Designing a minibinder against ribonuclease VapC

The target is the bacterial ribonuclease VapC: MPNSIVCVDASYVLRLLGSASPEAAPVQMWVESHEQGKIAVAPGLLYYEVVNALHRYVVKGQLTAAEARQLLELALDLEIELHSELDIHHQAFRMAEELALPAAYDAHYLALAKRLGAELWTADQRLARVASTVVDIVVVP

The starting binder is: DPIAFMKLLFDLLKSKKKGDKKFLLTLKVNGVWSEIRLEKGDREVVEKYAKKLREVDSVDYVEAEEID

The predicted pose of the binder on its target:
């Protein structure tokens, strides 16, 4: 059976980890993808962003430190294949220019998804509006 | 505890891969029904996690049924 690939960004991962029930779309998508043998991939910066986001939630009083540590353990325990080839940065820079993105972080996820012919899963509707013509994007609520 | 629920669910997904049977997991969480299909699993492992999931405060019902 051919394995397909899905690309995930930090916003999707955080929405997945923060879900309260199995009927939430990010949970259903994760379970279905896992059961179909799909490989989840992300750029090497994924966990830098996840750690930063969890820390900011603690600073803002939206999570306790203990909750953030538990969520980080869950995030690190996900079987996400990280890609860190140096040439992805050139592709990300070009995509950020082409799409006139205000910052290039998102472009790394777009570049990887495009390189692999994979959908990008995100919670960021603005990214989807800007980039859906160049990458297949699924936005989770 | 939604974090505890998610941890048990992800542990189940990783651990059940050791078997070759299919299961339908039926859950009621915070009053809402859902189903999760498990394509590969060992009965003992799936039942172990179903029992653990029933112990989470927000979970009202969990049953695993072996399917074709």
């Amino acid at each position: 059976m051919p394995n397909s690939i899905v690309c995930v960004d930090a916003s999707y991962v955080l929405r997945l980890l923060g879900s309260a029930s199995p009927e939430a779309a990010p949970v259903q998508m994760w379970v279905e993808s896992h059961e179909q043998g799909k490989i989840a991939v992300a750029p090497g910066l994924l966990y830098y962003e996840v750690v930063n986001a969890l820390h900011r939630y603690v600073v803002k009083g939206q999570l306790t430190a203990a909750e953030a540590r538990q969520l980080l353990e869950l995030a690190l325990d996900l079987e996400i294949e990280l890609h860190s080839e140096l040439d992805i940065h050139h592709q990300a820079f070009r995509m950020a220019e082409e799409l006139a993105l205000p910052a290039a972080y998102d472009a790394h996820y777009l570049a990887l998804a495009k390189r692999l012919g994979a959908e990008l899963w995100t919670a960021d509707q603005r990214l989807a509006r800007v980039a859906s013509t160049v990458v297949d994007i699924v936005v989770v609520p | 505890d939604p974090i505890a629920f998610m941890k048990l669910l992800f542990d189940l997904l990783k651990s059940k891969k050791k078997g070759d049977k299919k299961f339908l997991l039926t859950l009621k969480v915070n009053g809402v029904w859902s189903e999760i299909r498990l394509e590969k699993g060992d009965r003992e492992v799936v039942e172990k996690y179903a029992k653990k999931l029933r112990e989470v405060d927000s979970v009202d019902y969990v049953e695993a049924e072996e399917i074709d």

All structures and binding effects here are computational predictions, not experimental measurements.

The predicted effect of V29T + E35R on binding is detrimental. In the parent, the best design so far and the basis of each candidate, Val29 sits on the first strand against target Ser21 and Pro22. Threonine only grazes this loop, and binder Leu27 and Val32 lose their contacts with it. Arg35, on the second strand, gains little. A polar group may suit the proline surface poorly, but the two substitutions cannot be separated.

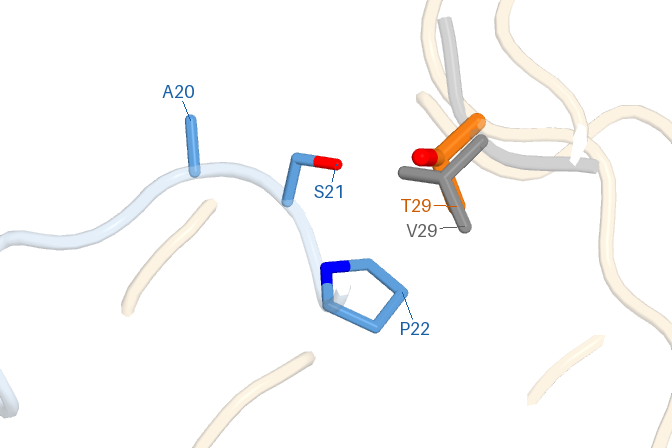
V29T beside target Ala20, Ser21 and Pro22, with the old side chain gray, the new one orange and target residues blue. The close-ups each come from a single predicted structure, whose polar contacts are dashed; the text goes by what most predictions agree on, which may be fewer bonds.

Consider S34G + E35P, which is predicted to leave binding about the same. Gly34 gives up most of the serine's contact with target Pro22 and Glu23, while Pro35 makes a backbone hydrogen bond to target Gln28. Binder Met6 and Ile36 gain hydrophobic contacts, but Phe5 and Val29 leave target Ser21. Gains and losses may cancel, and the parent stays.

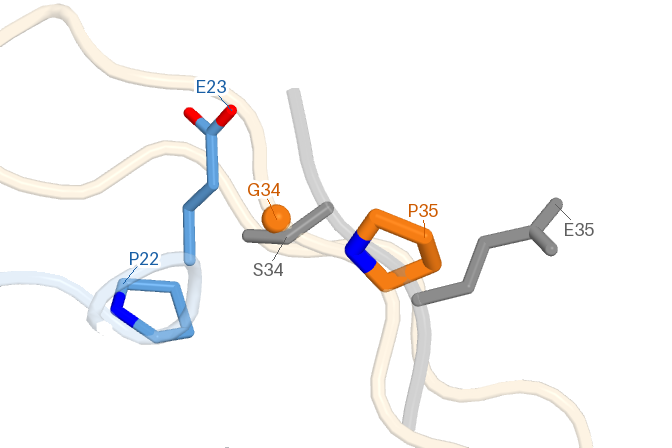
S34G + E35P with target Pro22 and Glu23.

Introducing K40R leaves the predicted affinity essentially unchanged. This binder loop position only brushes target Glu35 with either side chain, so exchanging one positive charge for another probably matters little. It is not carried forward.

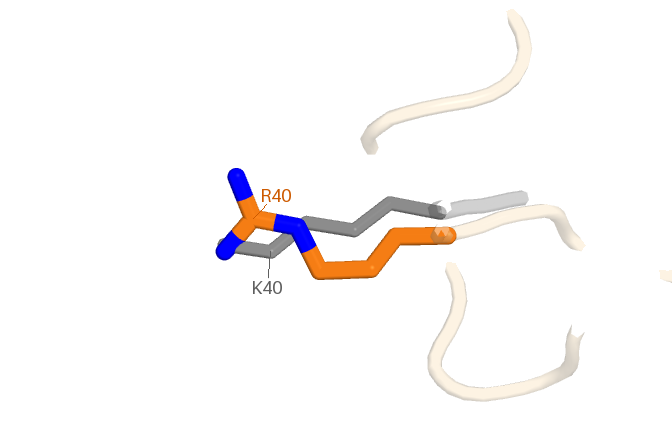
K40R, with no target residue close enough to be drawn.

K7R + K17R + V32E appears inconsequential for predicted binding. On the binder's first helix, Arg7 keeps the lysine's contact with target Leu74 and adds a salt bridge to Asp77. Loop residue Arg17 finds no steady partner. Val32 had rested against target Glu23, and its acidic replacement hardly touches it, while other contacts with target Ser21 and Pro22 disappear. These losses may offset the salt bridge, and the parent stands.

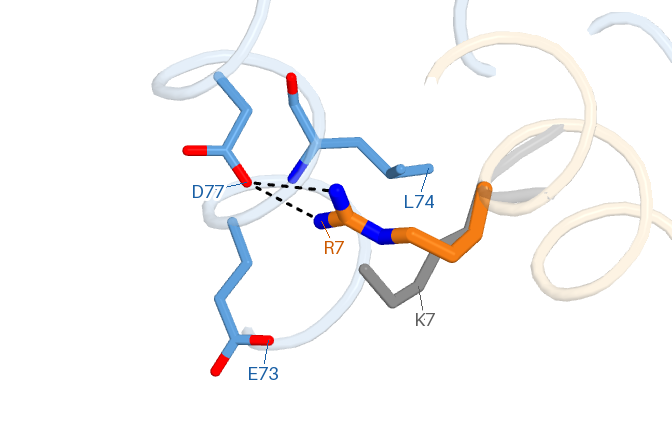
K7R with target Glu73, Leu74 and Asp77.

The predicted affinity of F10L + K14R + E39K, set against the parent, comes out about even. Helix residue Phe10 lies against target Leu16, Trp30 and Leu78, of which the smaller leucine reaches only Leu78. Arg14 loses the lysine's salt bridge and hydrogen bond to target Asp77. Lys39 keeps the backbone hydrogen bond to target Glu35, which needs no particular side chain. New backbone bonds from binder Leu13 and Lys40 to target His34 and Glu35 may compensate for the losses. The parent is kept.

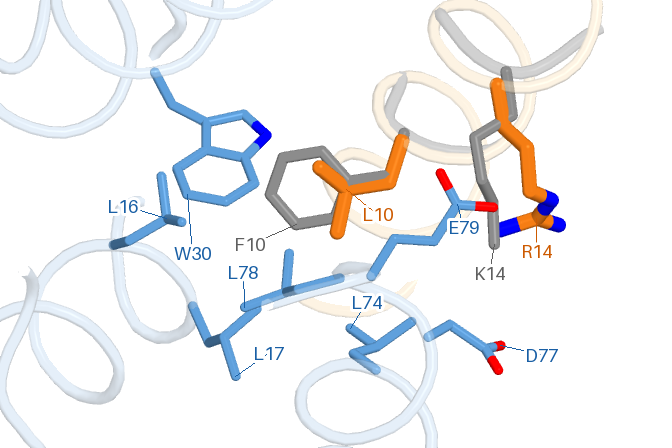
F10L and K14R with target Leu16, Trp30, Asp77, Leu78 and Glu79.

For K14E + L38R, the prediction is much weaker binding. The variant cannot be placed reliably on the target, so we reason from the parent. There Lys14 pairs with target Asp77 and lies against Glu79, where a glutamate would plausibly be repelled. Strand residue Leu38 only skims target Glu35, but its replacement may also contribute.

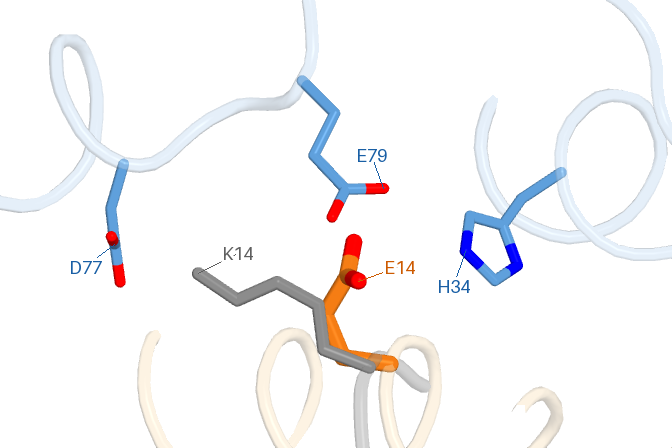
K14E laid onto the parent's pose, with target His34, Asp77 and Glu79.

The predicted effect of K7Q + F10Y + L13Y is strongly detrimental, and the binding geometry becomes uncertain. All these positions lie on the helix face that meets the target: Lys7 at Leu74, Phe10 in the hydrophobic patch around Trp30, and Leu13 at Val31 and His34. Removing a positive charge near acidic residues and adding bulk and hydroxyl groups to greasy contacts could each do harm.

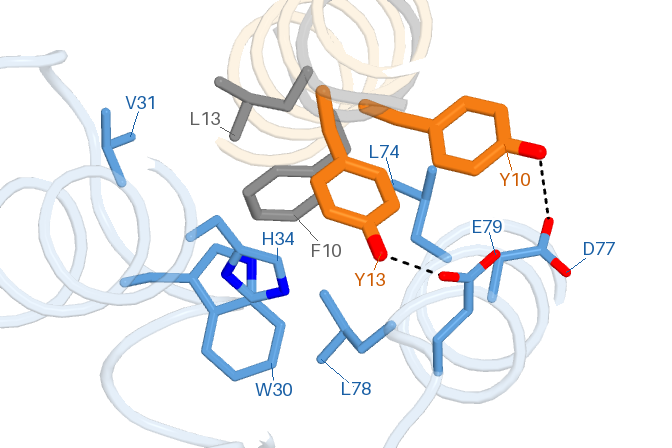
F10Y and L13Y with target Trp30, Val31, His34, Leu74 and Leu78.

Consider S34W, which is predicted to worsen binding. The small serine fits against target Pro22 and Glu23, whereas the tryptophan variant has no dependable bound structure. The likely explanation is too little room for an indole ring between the binder strand and the target.

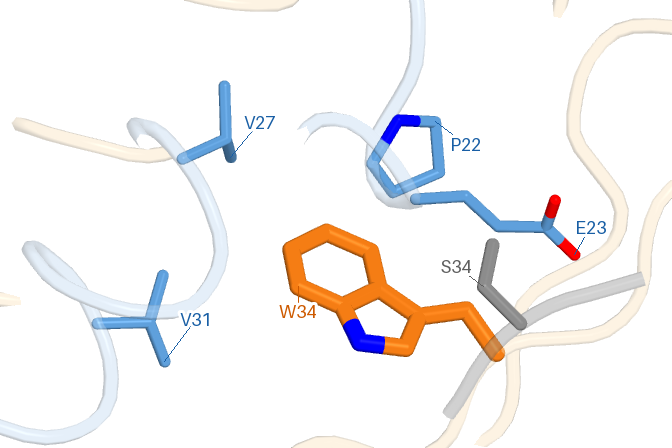
S34W with target Pro22, Glu23, Val27 and Val31.

Introducing F10Y decreases the predicted affinity and leaves the pose in doubt. The only addition is a hydroxyl group, which would point among target Leu16, Trp30 and Leu78. Burying it without a partner is probably costly. Since leucine was tolerated here alongside other substitutions, nonpolar character may matter more than the ring.

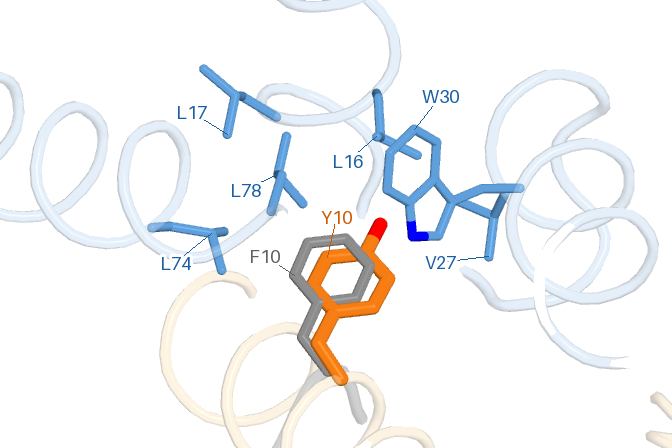
F10Y with target Leu16, Leu17, Val27, Trp30, Leu74 and Leu78.

F5H + R37Q appears highly detrimental to predicted binding, with no trustworthy pose. In the parent, helix residue Phe5 covers target Ser21 and Pro22, while strand residue Arg37 lightly touches target Val31 and Glu35. Histidine offers the proline a smaller, more polar ring, and glutamine removes a positive charge near an acid. Either could be responsible.

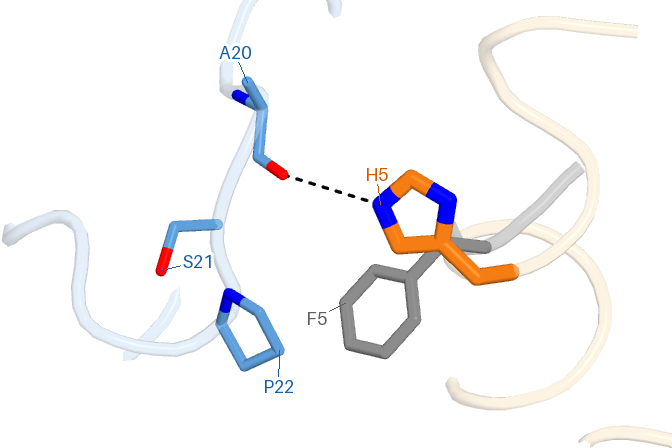
F5H with target Ala20, Ser21 and Pro22.

The predicted affinity of L38R, set against the parent, comes out behind. Arginine forms a salt bridge with target Glu35, which leucine hardly reached. However, binder Lys16 loses its own bridge to that residue, and Ile3 and Phe5 lose contact with target Glu67 and Ser21. The new ion pair thus seems only to replace an old one, at some cost in packing. The larger drop with K14E + L38R suggests that Glu14 did further harm.

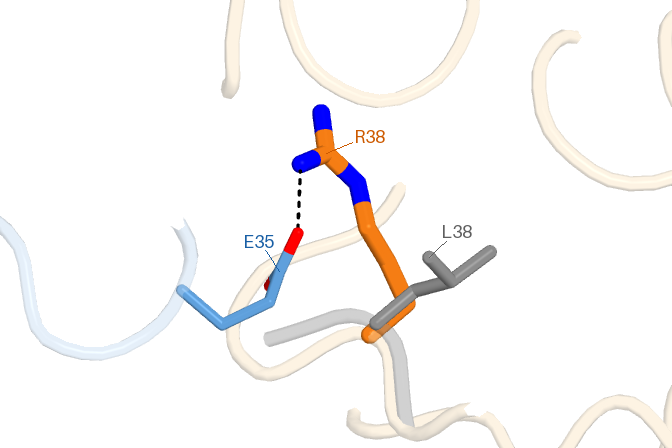
L38R with target Glu35.

For K14R + S34T, the prediction is weaker binding, without a reliable complex to inspect. Arginine earlier failed to reproduce the bonds from Lys14 to target Asp77, though that candidate held level. Threonine adds a branch where serine already meets target Pro22 and Glu23. Crowding would agree with the tryptophan result, but neither substitution is isolated.

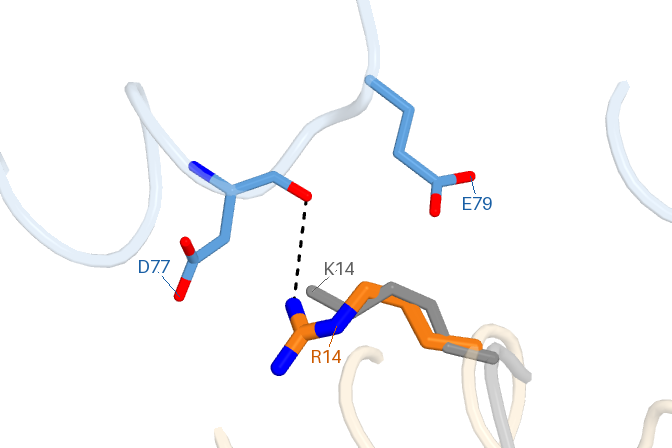
K14R with target Asp77 and Glu79.

The predicted effect of K7R + K17R + K40R is favorable, and this candidate becomes the parent. Arg7 again lies along target Leu74 and bridges to Asp77. Arg17, where lysine had no steady contact, now pairs with target Glu35 as binder Lys16 lets go. Arg40 remains peripheral, and binder Met6 and Leu13 gain contact with target Leu16 and Glu35. Arginine's long reach and broad charged group plausibly suit these acids. Yet K40R alone was neutral, as were the other two alongside V32E, so the gain belongs to the combination.

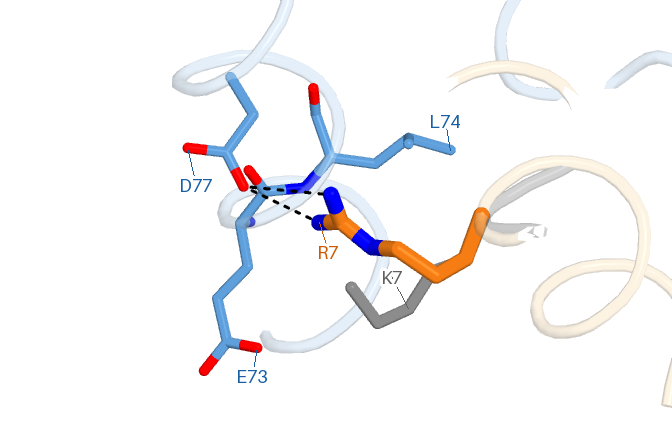
K7R with target Glu73, Leu74 and Asp77.

Consider S34G, which is predicted to improve binding and is carried forward. Glycine makes less contact with target Pro22 and Glu23 than serine did, but other residues make more. Binder Leu9 and Ile36 reach target Val31, and binder Glu35 forms a backbone hydrogen bond to target Glu23. Removing the side chain apparently lets the strand settle closer, consistent with the setbacks for larger residues. In the earlier neutral candidate, E35P or the different parent may have masked this benefit.

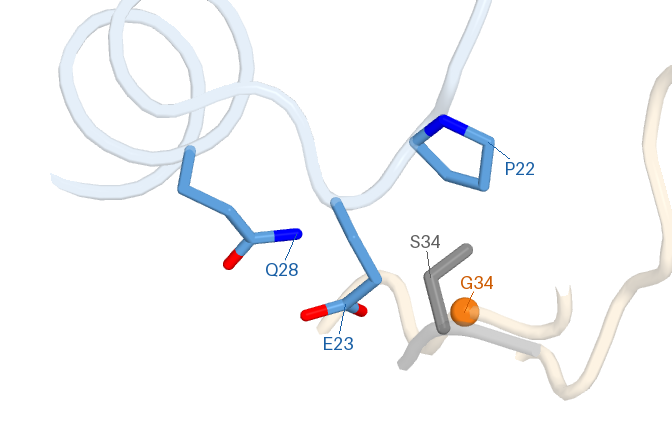
S34G with target Pro22, Glu23 and Gln28.

Introducing D1P + P2N increases the predicted affinity, giving a new parent. Asp1 had no steady contact, whereas Pro1 nestles against target Gly18, Leu63 and Leu71, a surface suited to a nonpolar ring. Asn2 keeps the old proline's contact with target Ala20 and adds a hydrogen bond to its backbone. Binder Asn30 also bonds to that backbone, and Val32 meets target Ser21. The N terminus seems better anchored, though the credit cannot be divided.

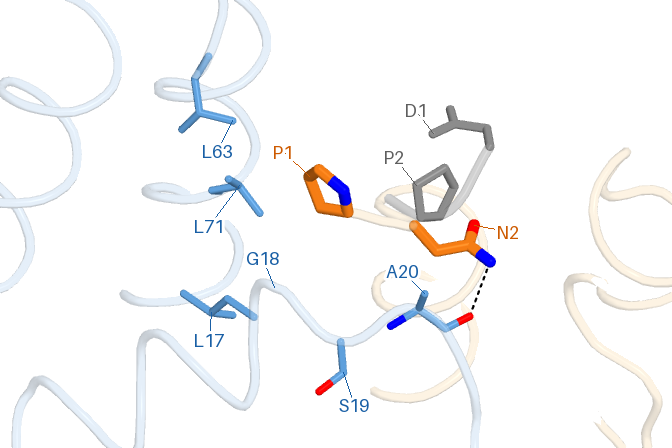
D1P + P2N, with the old binder laid onto the new pose, beside target Gly18, Ala20, Leu63 and Leu71.

L9M + L13H appears strongly detrimental to predicted binding, and the parent is retained. Met9 largely loses the leucine's contact with target Val31. His13 keeps the contacts of Leu13, reaches target Trp30 and adds a hydrogen bond to target Glu35, while binder Asn2 loses its bond to target Ala20. The contacts do not readily explain so large a drop. One possibility is that a polar ring is costly to bury beside Val31 and Trp30.

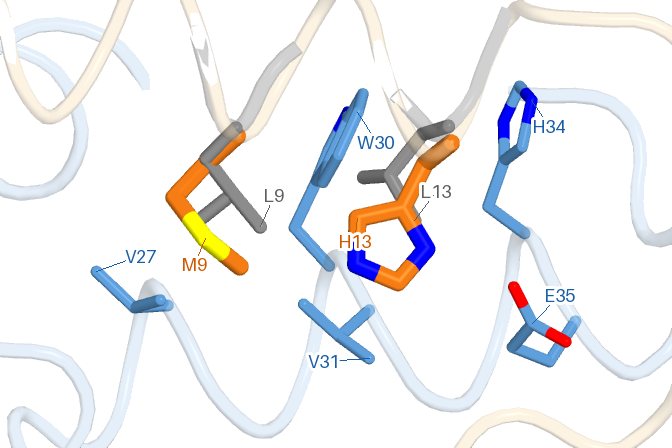
L9M + L13H with target Val27, Trp30, Val31, His34 and Glu35.

The best design overall carries D1P + P2N + K7R + K17R + S34G + K40R. It has a confidently modelled interface and is predicted to bind far better than the start.

Its sequence is: PNIAFMRLLFDLLKSKRKGDKKFLLTLKVNGVWGEIRLERGDREVVEKYAKKLREVDSVDYVEAEEID

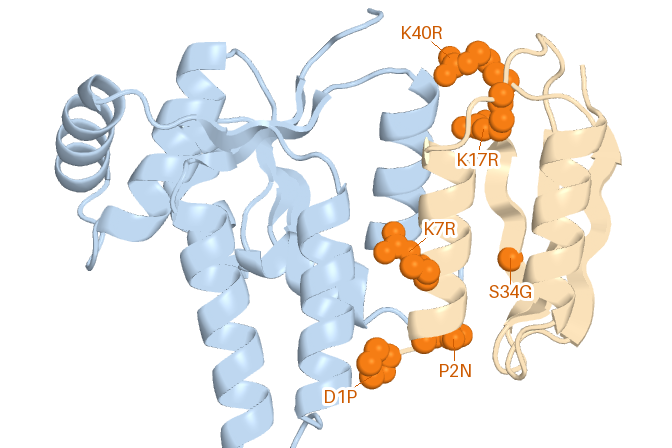
The final complex, with the target pale blue, the binder pale orange and side chains that differ from the start as orange spheres.

The predictions favor a binder that covers the hydrophobic surface of VapC with a nonpolar helix face. Binder Phe10 sits among target Leu16, Leu17, Trp30, Leu74 and Leu78, with Met6 at Leu16 and Val27, and Leu9 and Leu13 at Val31. Binder Pro1 and Ile3 extend this cover to target Leu71, while Phe5, Leu27, Val29 and Ile36 surround target Pro22.

Around these contacts, the predictions favor positive side chains facing the target's acids: Arg7 and Lys14 at Asp77, and Arg17 at Glu35. They also favor hydrogen bonds to the backbone of target Ala20, supplied by Asn2 and Asn30, and glycine at binder position 34.

They disfavor a hydroxyl on the ring at binder position 10, bulk at 34, and an arginine at 38 that seems to compete for target Glu35. On the less direct evidence of combined substitutions, they also argue against an acid at binder position 14 and more polar residues at 5, 13 and 29.